Interviewer: How does a small protein grip a site made largely of nonpolar side chains and exposed backbone, with few charges to pair with? That is the problem posed by this type II toxin-antitoxin system RelE/ParE family toxin from Aeromonas hydrophila.

The target sequence is: MFNVSITQTAIECALDIEAFNTPKLGQDKAQALAESLLDDAEEHLSENPMRFRVCPSLASFGVVIRERIDDRRYRTLFSVDEVKGSVEVLLILHERQDIQGALTRHLLSYKLE

The starting minibinder, 67 residues long, is: MSKLEILLLIMIALSGILSPEEMRKVEFVKKEDDGDIIFIYKVGDRYLEVTIFKDGDKLKPRIIEIN

In silico complex, binder last:
């Protein structure tokens, strides 16, 4: 069993998903969706997280980040530390969102110039 | 230093020199960690070194072409 932690950037992704879906689903259902994405990450990544493939577009930059894509078309991006037995959930995106856009939205405060 | 922040800094540094087409051809060569974090990339016949370093409270990239 791996210890799964949810990073602040992943929490912000979930909040963006909630906000994006609130007009159509209502706040209660949008919140439930966002919470389920976090719960599913903890459930599915705690056991054998290495079964999910390395994100190919990130591998070309020398960054090993794995992805789980669920049946609702959400992509959960995470890193695995096999030595510590831990998983860090880094981003949660709908399949149509690009990774660079997500990084810009969530890391801008570290990059104010 | 998070993997996401490092990735964004690498992309910023490379895009400052490389066209979008060249960005798609980037090959990771190696990573070195000697005080600063250094990534070596190959694009065609060119070798590029991206260094991630701390400048005060901020992380910044530096890029040079290696011959």
């Amino acid at each position: 069993m791996f210890n799964v932690s949810i990073t602040q950037t992943a929490i912000e992704c979930a909040l963006d998903i909630e906000a994006f879906n609130t007009p159509k689903l209502g706040q209660d259902k949008a919140q439930a969706l966002a919470e389920s994405l976090l719960d599913d990450a903890e459930e599915h990544l705690s056991e054998n997280p290495m079964r999910f493939r390395v994100c190919p577009s990130l591998a070309s930059f020398g960054v090993v980040i794995r992805e789980r894509i669920d049946d609702r078309r959400y992509r959960t991006l995470f890193s695995v530390d096999e030595v510590k037995g831990s998983v860090e959930v880094l981003l949660i995106l709908h399949e149509r969102q690009d990774i660079q856009g997500a990084l810009t939205r969530h890391l801008l405060s570290y990059k104010l110039e | 230093m998070s993997k996401l922040e490092i990735l964004l800094l690498i992309m910023i540094a490379l895009s400052g020199i490389l066209s979008p087409e060249e960005m798609r051809k980037v090959e990771f060569v190696k990573k070195e960690d000697d005080g600063d974090i250094i990534f070596i990339y190959k694009v065609g016949d060119r070798y590029l070194e991206v260094t991630i370093f701390k400048d005060g409270d901020k992380l910044k990239p530096r890029i040079i072409e290696i011959n």

Designer: Every structure and every effect on binding here is a computational prediction, not a measurement. The binder's first helix lies across the target's Leu58, Phe61, Leu90, Leu103 and Leu107, while its strands meet the target's Ser60 to Gly62. Each variant is compared with the baseline, the best design so far.

Interviewer: Take Arg24Tyr, in the binder's second helix, where the arginine has no lasting contact with the target.

Designer: Predicted affinity is essentially unchanged, so the baseline stays. The tyrosine hydrogen-bonds to target Asp98 and lies against Gln100, but a new contact need not bring a net gain.

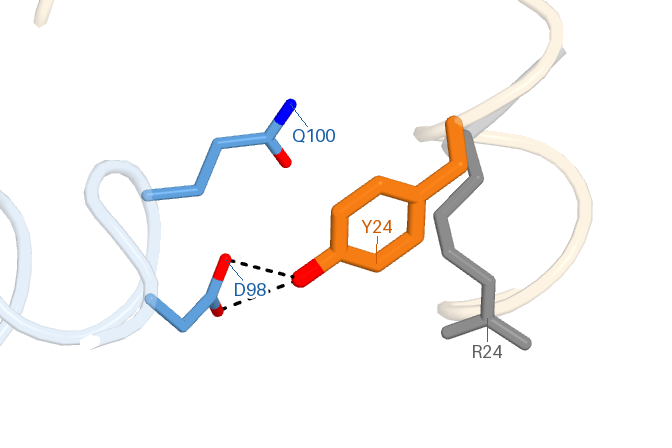
Arg24Tyr near target Asp98 and Gln100, with the old binder overlaid on the new pose and, as in all close-ups, the old side chain gray, the new one orange and target residues blue. In every panel, a dashed line is a polar contact in that particular model; the description keeps to bonds found in a majority of the models.

Interviewer: And Ile12Lys + Arg24Tyr? Ile12, in the first helix, also lacks a steady partner.

Designer: The calculation is indifferent, and neither is kept. Lys12 reaches target Leu107 and Leu112, presumably with its hydrocarbon stem, while Tyr24 repeats its contacts.

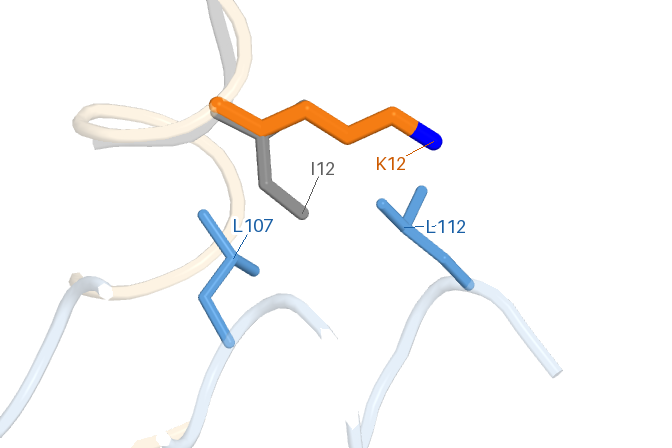
Ile12Lys near target Leu107 and Leu112, with the old binder overlaid on the new pose.

Interviewer: What about Glu27Lys + Lys58Met, in the binder's first and fourth strands? Glu27 grazes target Ser60, and Lys58 has no regular partner.

Designer: No real change in affinity is expected. Lys27 still only brushes Ser60 and Met58 stays clear, though binder Leu7 picks up target Val63. Both positions seem too peripheral to matter much.

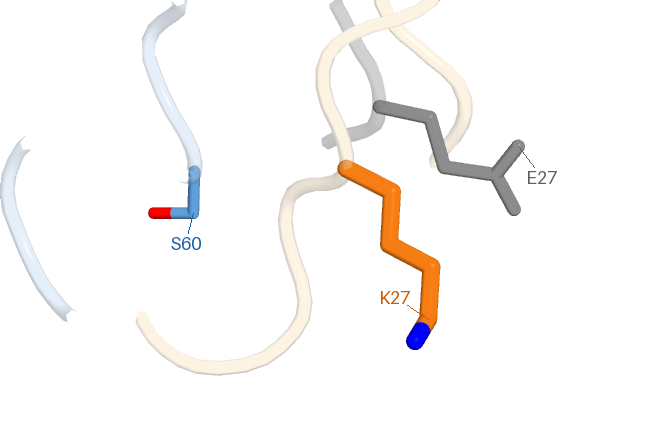
Glu27Lys beside target Ser60.

Interviewer: Leu4Ala + Leu7Asp changes the first helix. Leu4 rests against target Thr9 and Leu90, and Leu7 against Leu58, Phe61 and Leu103.

Designer: This is predicted to weaken binding greatly, and no reliable pose emerges. Alanine gives up nonpolar surface, and aspartate would put a charge among hydrophobic side chains. Either could be responsible.

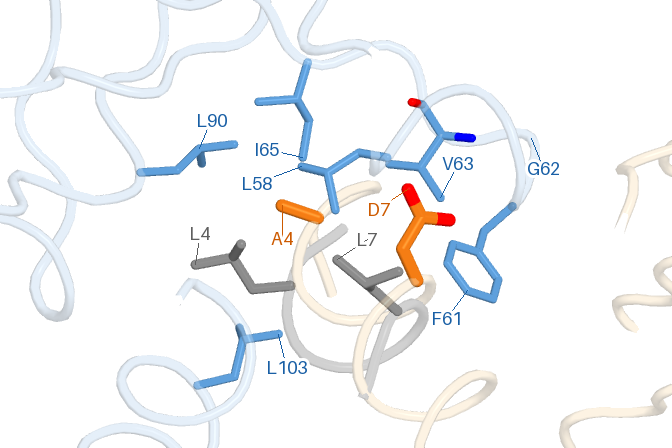
Leu4Ala + Leu7Asp overlaid on the earlier pose, with target Leu58, Phe61, Val63, Leu90 and Leu103 among the residues drawn.

Interviewer: Leu4His + Leu9Tyr replaces that same Leu4, plus a helix neighbor with no steady target contact.

Designer: The pair is strongly disfavored by the calculation, and the binder cannot be placed with confidence. A polar ring may fit poorly against target Leu90, though Tyr9 could also disturb the binder's own fold.

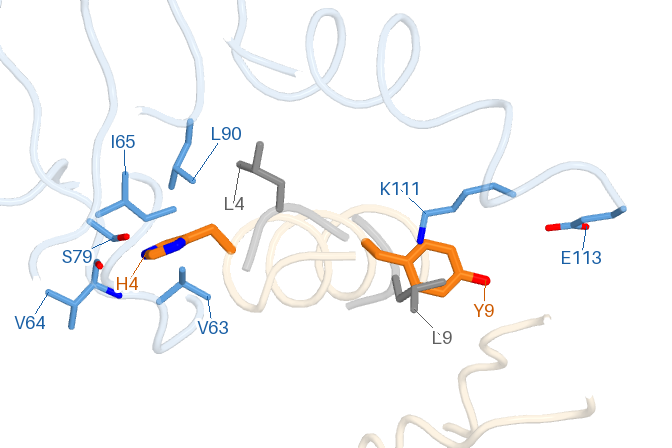
Leu4His + Leu9Tyr overlaid on the earlier pose, with target Val63, Ile65, Leu90 and Lys111 among the residues drawn.

Interviewer: Tyr41, in the binder's second strand, leans on target Phe61 and hydrogen-bonds to its backbone. What does Tyr41Gln do?

Designer: Predicted affinity decreases sharply, leaving the docking uncertain. Glutamine can donate a hydrogen bond too, so I infer that the ring's shape and rigidity matter.

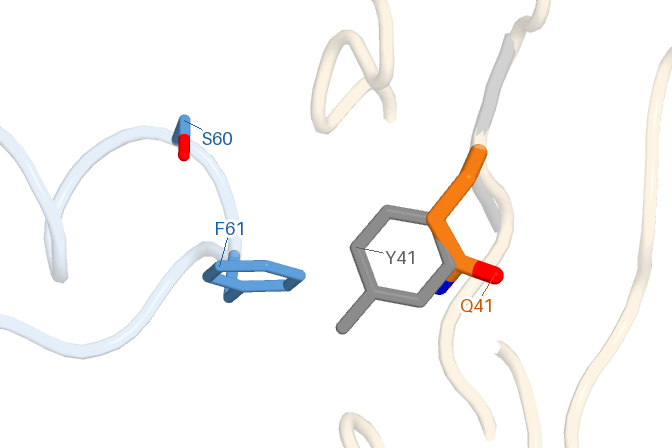
Tyr41Gln overlaid on the earlier pose, beside target Ser60 and Phe61.

Interviewer: And Tyr41His, at the same contact with target Phe61?

Designer: That is computed to be favorable and becomes the baseline. Histidine keeps both the packing and the backbone hydrogen bond. Binder Leu7 now meets target Val63, Ile10 meets Phe61, and Phe39 meets Gly62. A smaller ring that still donates a hydrogen bond may let its neighbors settle closer.

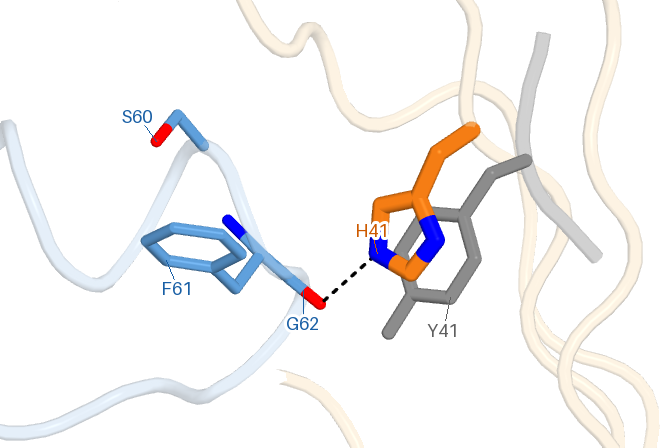
Tyr41His beside target Ser60, Phe61 and Gly62.

Interviewer: Consider Lys3Glu + Ser15Met in the first helix. Lys3 touches target Val63, Ile65 and Ser79 and hydrogen-bonds to the Val64 backbone. Ser15 has no stable contact.

Designer: Predicted affinity increases, and both mutations carry forward. Glu3 retains only Ile65 and Ser79, and Met15 skims target Thr104 and Leu107. Binder Arg24 gains a salt bridge to target Asp98 and Ile12 reaches Leu107, while binder Leu4 and Met11 shed some packing. Methionine may extend the nonpolar face, and glutamate generally suits a helix's N-terminal end, but their contributions cannot be separated.

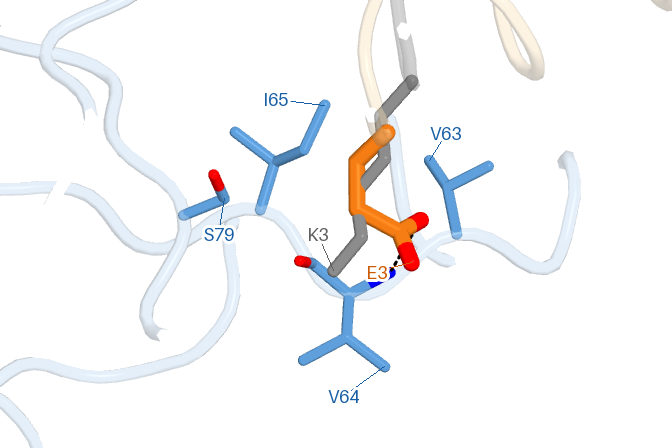
Lys3Glu near target Val63, Val64, Ile65 and Ser79.

Interviewer: How about Ser2Asn + Ile12Lys? Ser2, just before the first helix, brushes target Glu88, and Ile12 now lies against Leu107 and Leu112.

Designer: Together they are expected to enhance affinity, so this is the new baseline. Asn2 settles against target Leu90, Lys12 keeps Leu107, and binder Leu4 gains Leu91. The helix's start may be better seated. Lys12 brought no gain alongside Tyr24, but that was a different background, so it does not prove Asn2 responsible.

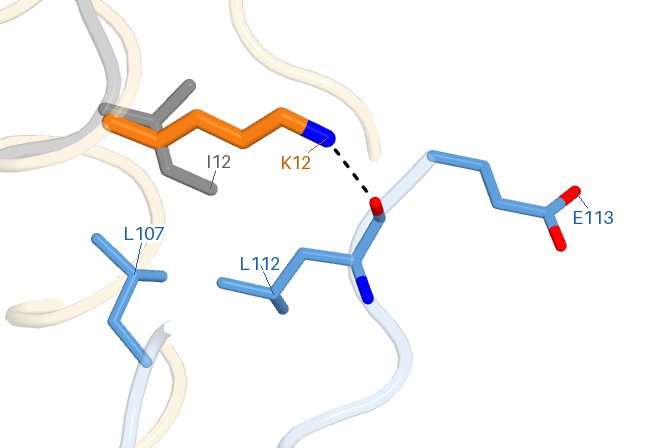
Ile12Lys near target Leu107, Leu112 and Glu113.

Interviewer: Ser19Thr + Tyr47Ile alters a binder loop and the third strand, where neither residue engages the target.

Designer: Predicted binding holds level, and the baseline stands. The replacements also stay off the interface, which probably explains it, although binder Lys58 now touches target Glu113.

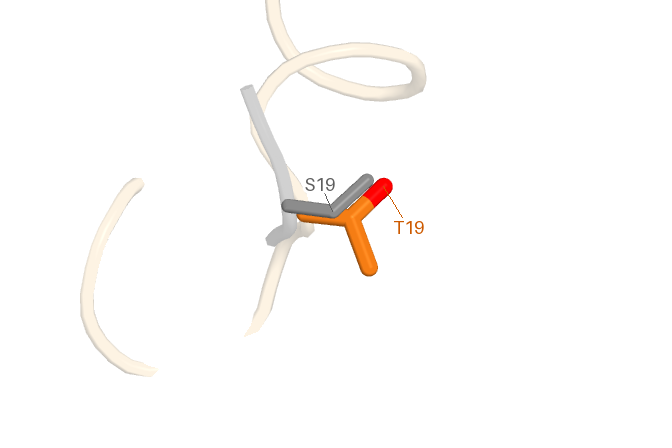
Ser19Thr, with no target residue close enough to be drawn.

Interviewer: In Phe39Leu + Pro61Lys, the binder's Phe39 covers target Gly62, while its Pro61, in the fourth strand, has no steady partner.

Designer: This is computed to be neutral and is not retained. Leu39 still covers Gly62, suggesting that a ring is optional there, and Lys61 grazes target Glu113. Binder Glu3 trades target Ser79 for Val63 and a hydrogen bond to the Val64 backbone.

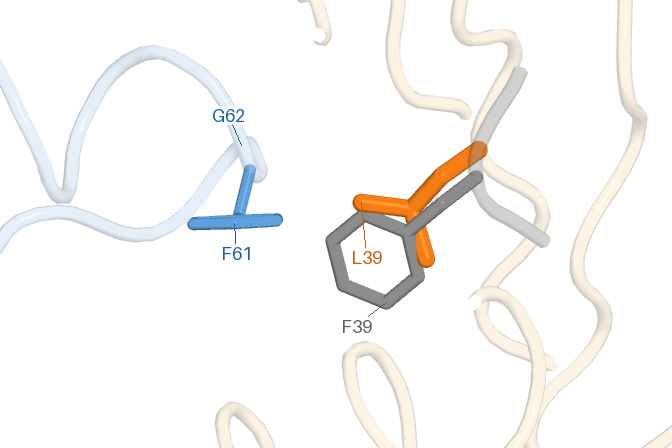
Phe39Leu beside target Phe61 and Gly62.

Interviewer: What of Ile10His + Lys12Arg in the first helix? Ile10 contacts target Phe61, and Lys12 contacts Leu107.

Designer: It is expected to reduce affinity substantially. His10 adds a hydrogen bond to the Phe61 backbone and Arg12 adds target Leu112, yet binder Asn2, Glu3 and Leu4 lose Leu90, Ile65 and Leu91 respectively. The local gains may come at the price of unseating the helix's start.

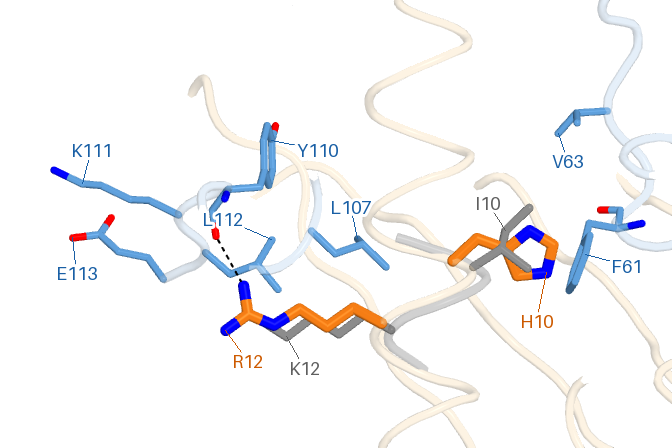
Ile10His + Lys12Arg, with target Phe61, Val63, Leu107 and Leu112 among the residues drawn.

Interviewer: Now Leu7Glu + His41Ile. Leu7 sits among target Leu58, Phe61, Val63 and Leu103, and His41 bonds to the Phe61 backbone.

Designer: The result is computed to be highly unfavorable, with no trustworthy binding geometry. Glutamate would bury a charge, and isoleucine's side chain cannot hydrogen-bond. Either might suffice.

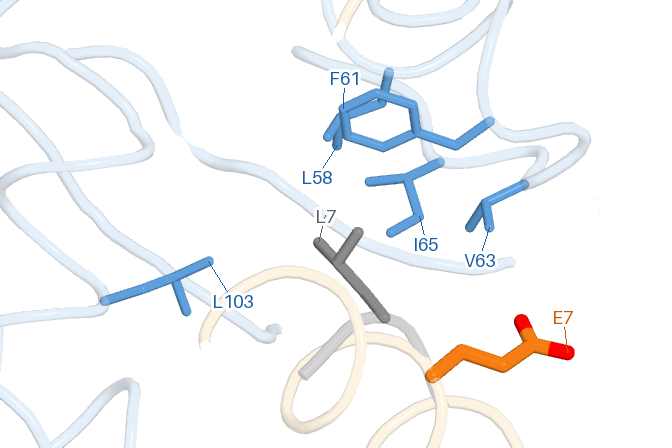
Leu7Glu near target Leu58, Phe61, Val63, Ile65 and Leu103.

Interviewer: And Val26Ile, in a binder loop that touches target Phe61?

Designer: Predicted affinity stays about the same, as does the baseline. Isoleucine keeps Phe61 and reaches Ser60, so there seems to be room for an extra carbon but little reward.

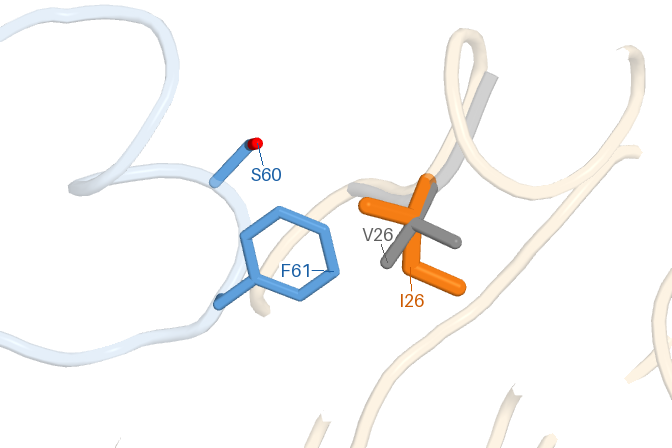
Val26Ile beside target Ser60 and Phe61.

Interviewer: Take Leu8Phe + Arg24Asn. Leu8, in the first helix, lies against target Leu103 and Leu107, and Arg24 pairs with Asp98.

Designer: The calculation disfavors it. Phe8 keeps both leucines and spreads to target His106 and Tyr110, while Asn24 loses the salt bridge and only skims Gln100. The cost could be the missing charge pair or the bulkier ring.

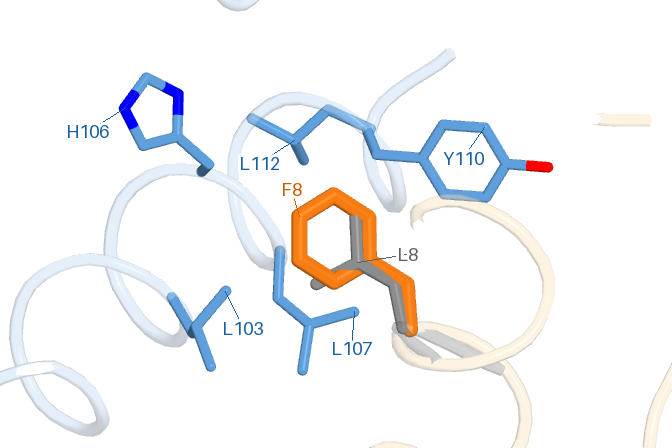
Leu8Phe near target Leu103, His106, Leu107, Tyr110 and Leu112.

Interviewer: What about Leu8Phe + Phe39Lys, replacing the same leucine and the ring over target Gly62?

Designer: This is predicted to weaken binding. Phe8 spreads again, now to target Leu112 too, and Lys39 hydrogen-bonds to the Gly62 backbone. Among other shifts, binder Phe28 loses target Phe61. Phe8 is common to both weaker variants, which makes it suspect, but it never appears alone.

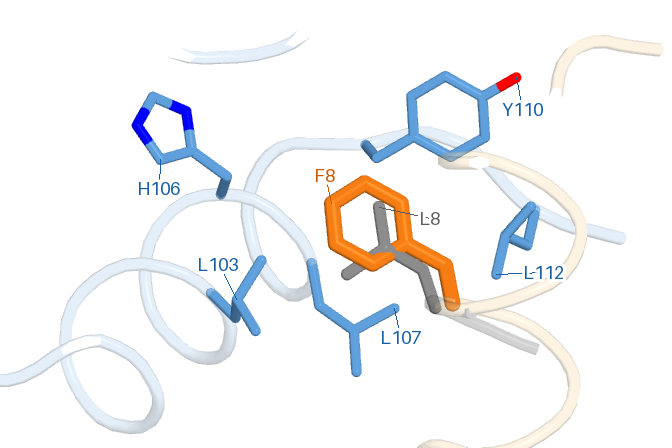
Leu8Phe, in the variant with Phe39Lys, near target Leu103, His106, Leu107, Tyr110 and Leu112.

Interviewer: Leu7Phe + Phe28Tyr changes the leucine in that nonpolar cluster and a first-strand residue. Phe28 lies along target Ser60 to Gly62, pairing backbones with Ser60.

Designer: Predicted affinity decreases steeply. Both replacements keep their partners, so their own contacts do not explain it. However, binder Leu8 and Met11 lose target Leu103, and the Arg24 salt bridge breaks. Perhaps the added bulk displaces the helices.

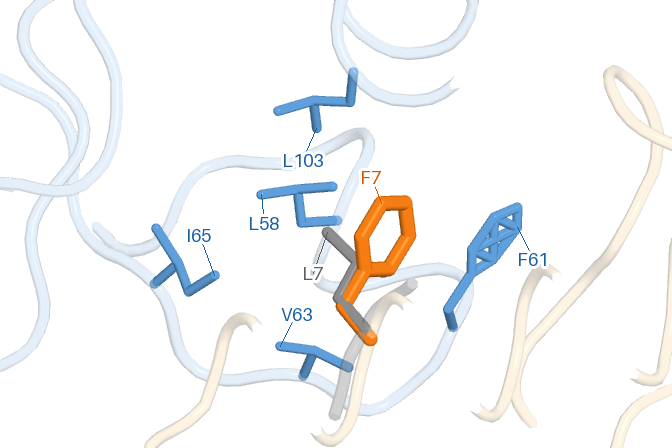
Leu7Phe near target Leu58, Phe61, Val63, Ile65 and Leu103.

Interviewer: And Leu8Tyr + His41Arg, where Leu8 meets target Leu103 and Leu107, and His41 meets Phe61 and its backbone?

Designer: The calculation heavily disfavors this pair. Tyr8 keeps only Leu107, while Arg41 preserves the histidine's contacts. Binder Leu4 and Met11 gain packing, but Phe28 loses target Phe61 and Arg24 loses Asp98. Larger side chains may be shifting the interface, though I cannot say which matters more.

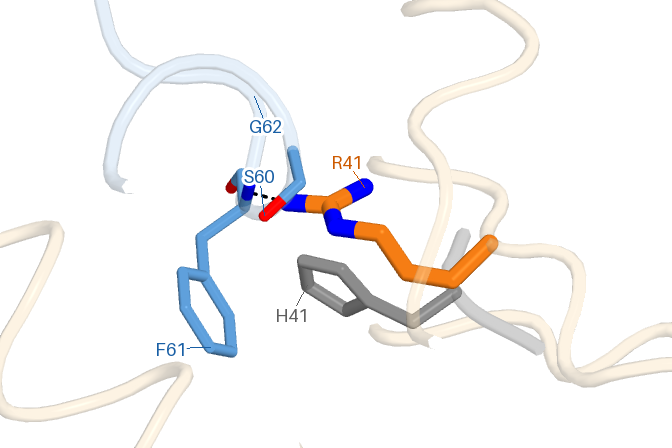
His41Arg beside target Ser60, Phe61 and Gly62.

Interviewer: Which design comes out best overall?

Designer: The one carrying Ser2Asn + Lys3Glu + Ile12Lys + Ser15Met + Tyr41His. Its modelled interface is confident, and its predicted affinity is far higher than at the start.

Its sequence is: MNELEILLLIMKALMGILSPEEMRKVEFVKKEDDGDIIFIHKVGDRYLEVTIFKDGDKLKPRIIEIN

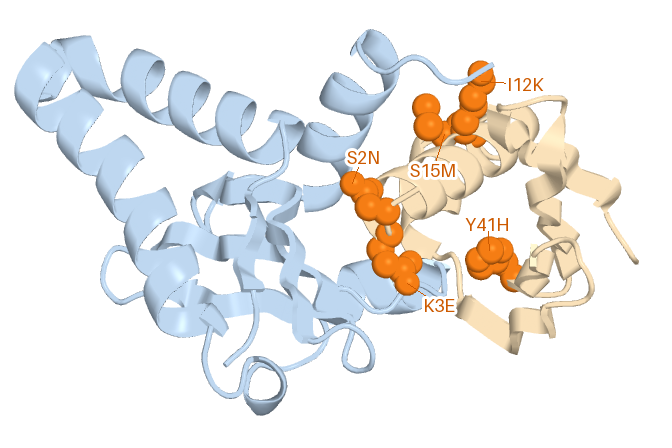
The final complex, with the target pale blue, the binder pale orange and the side chains that differ from the start as orange spheres.

Interviewer: So what does this target want from a binder?

Designer: The predictions favor enclosing target Phe61 with the binder's nonpolar Leu7, Ile10, Met11, Leu14, Met23, Val26 and Phe28, with Phe28 also pairing backbones with target Ser60. At binder position 41 they favor a compact ring that hydrogen-bonds to the Phe61 backbone. Histidine beats tyrosine, the only gain traceable to a single mutation.

They also favor leucines at binder positions 4, 7 and 8, covering the target's Leu90, Leu58, Leu103 and Leu107. At the edges, the best design has Asn2 and Glu3 near target Leu90 and Ile65, Lys12 and Met15 against Leu107, and Arg24 paired with Asp98.

Avoid glutamine at 41 and, on the weaker evidence of paired mutations, isoleucine or arginine there, small or polar residues at 4, acids at 7, aromatic rings at 7 or 8, and histidine at 10. Extra contacts alone do not raise predicted affinity, and can come with losses elsewhere in the interface.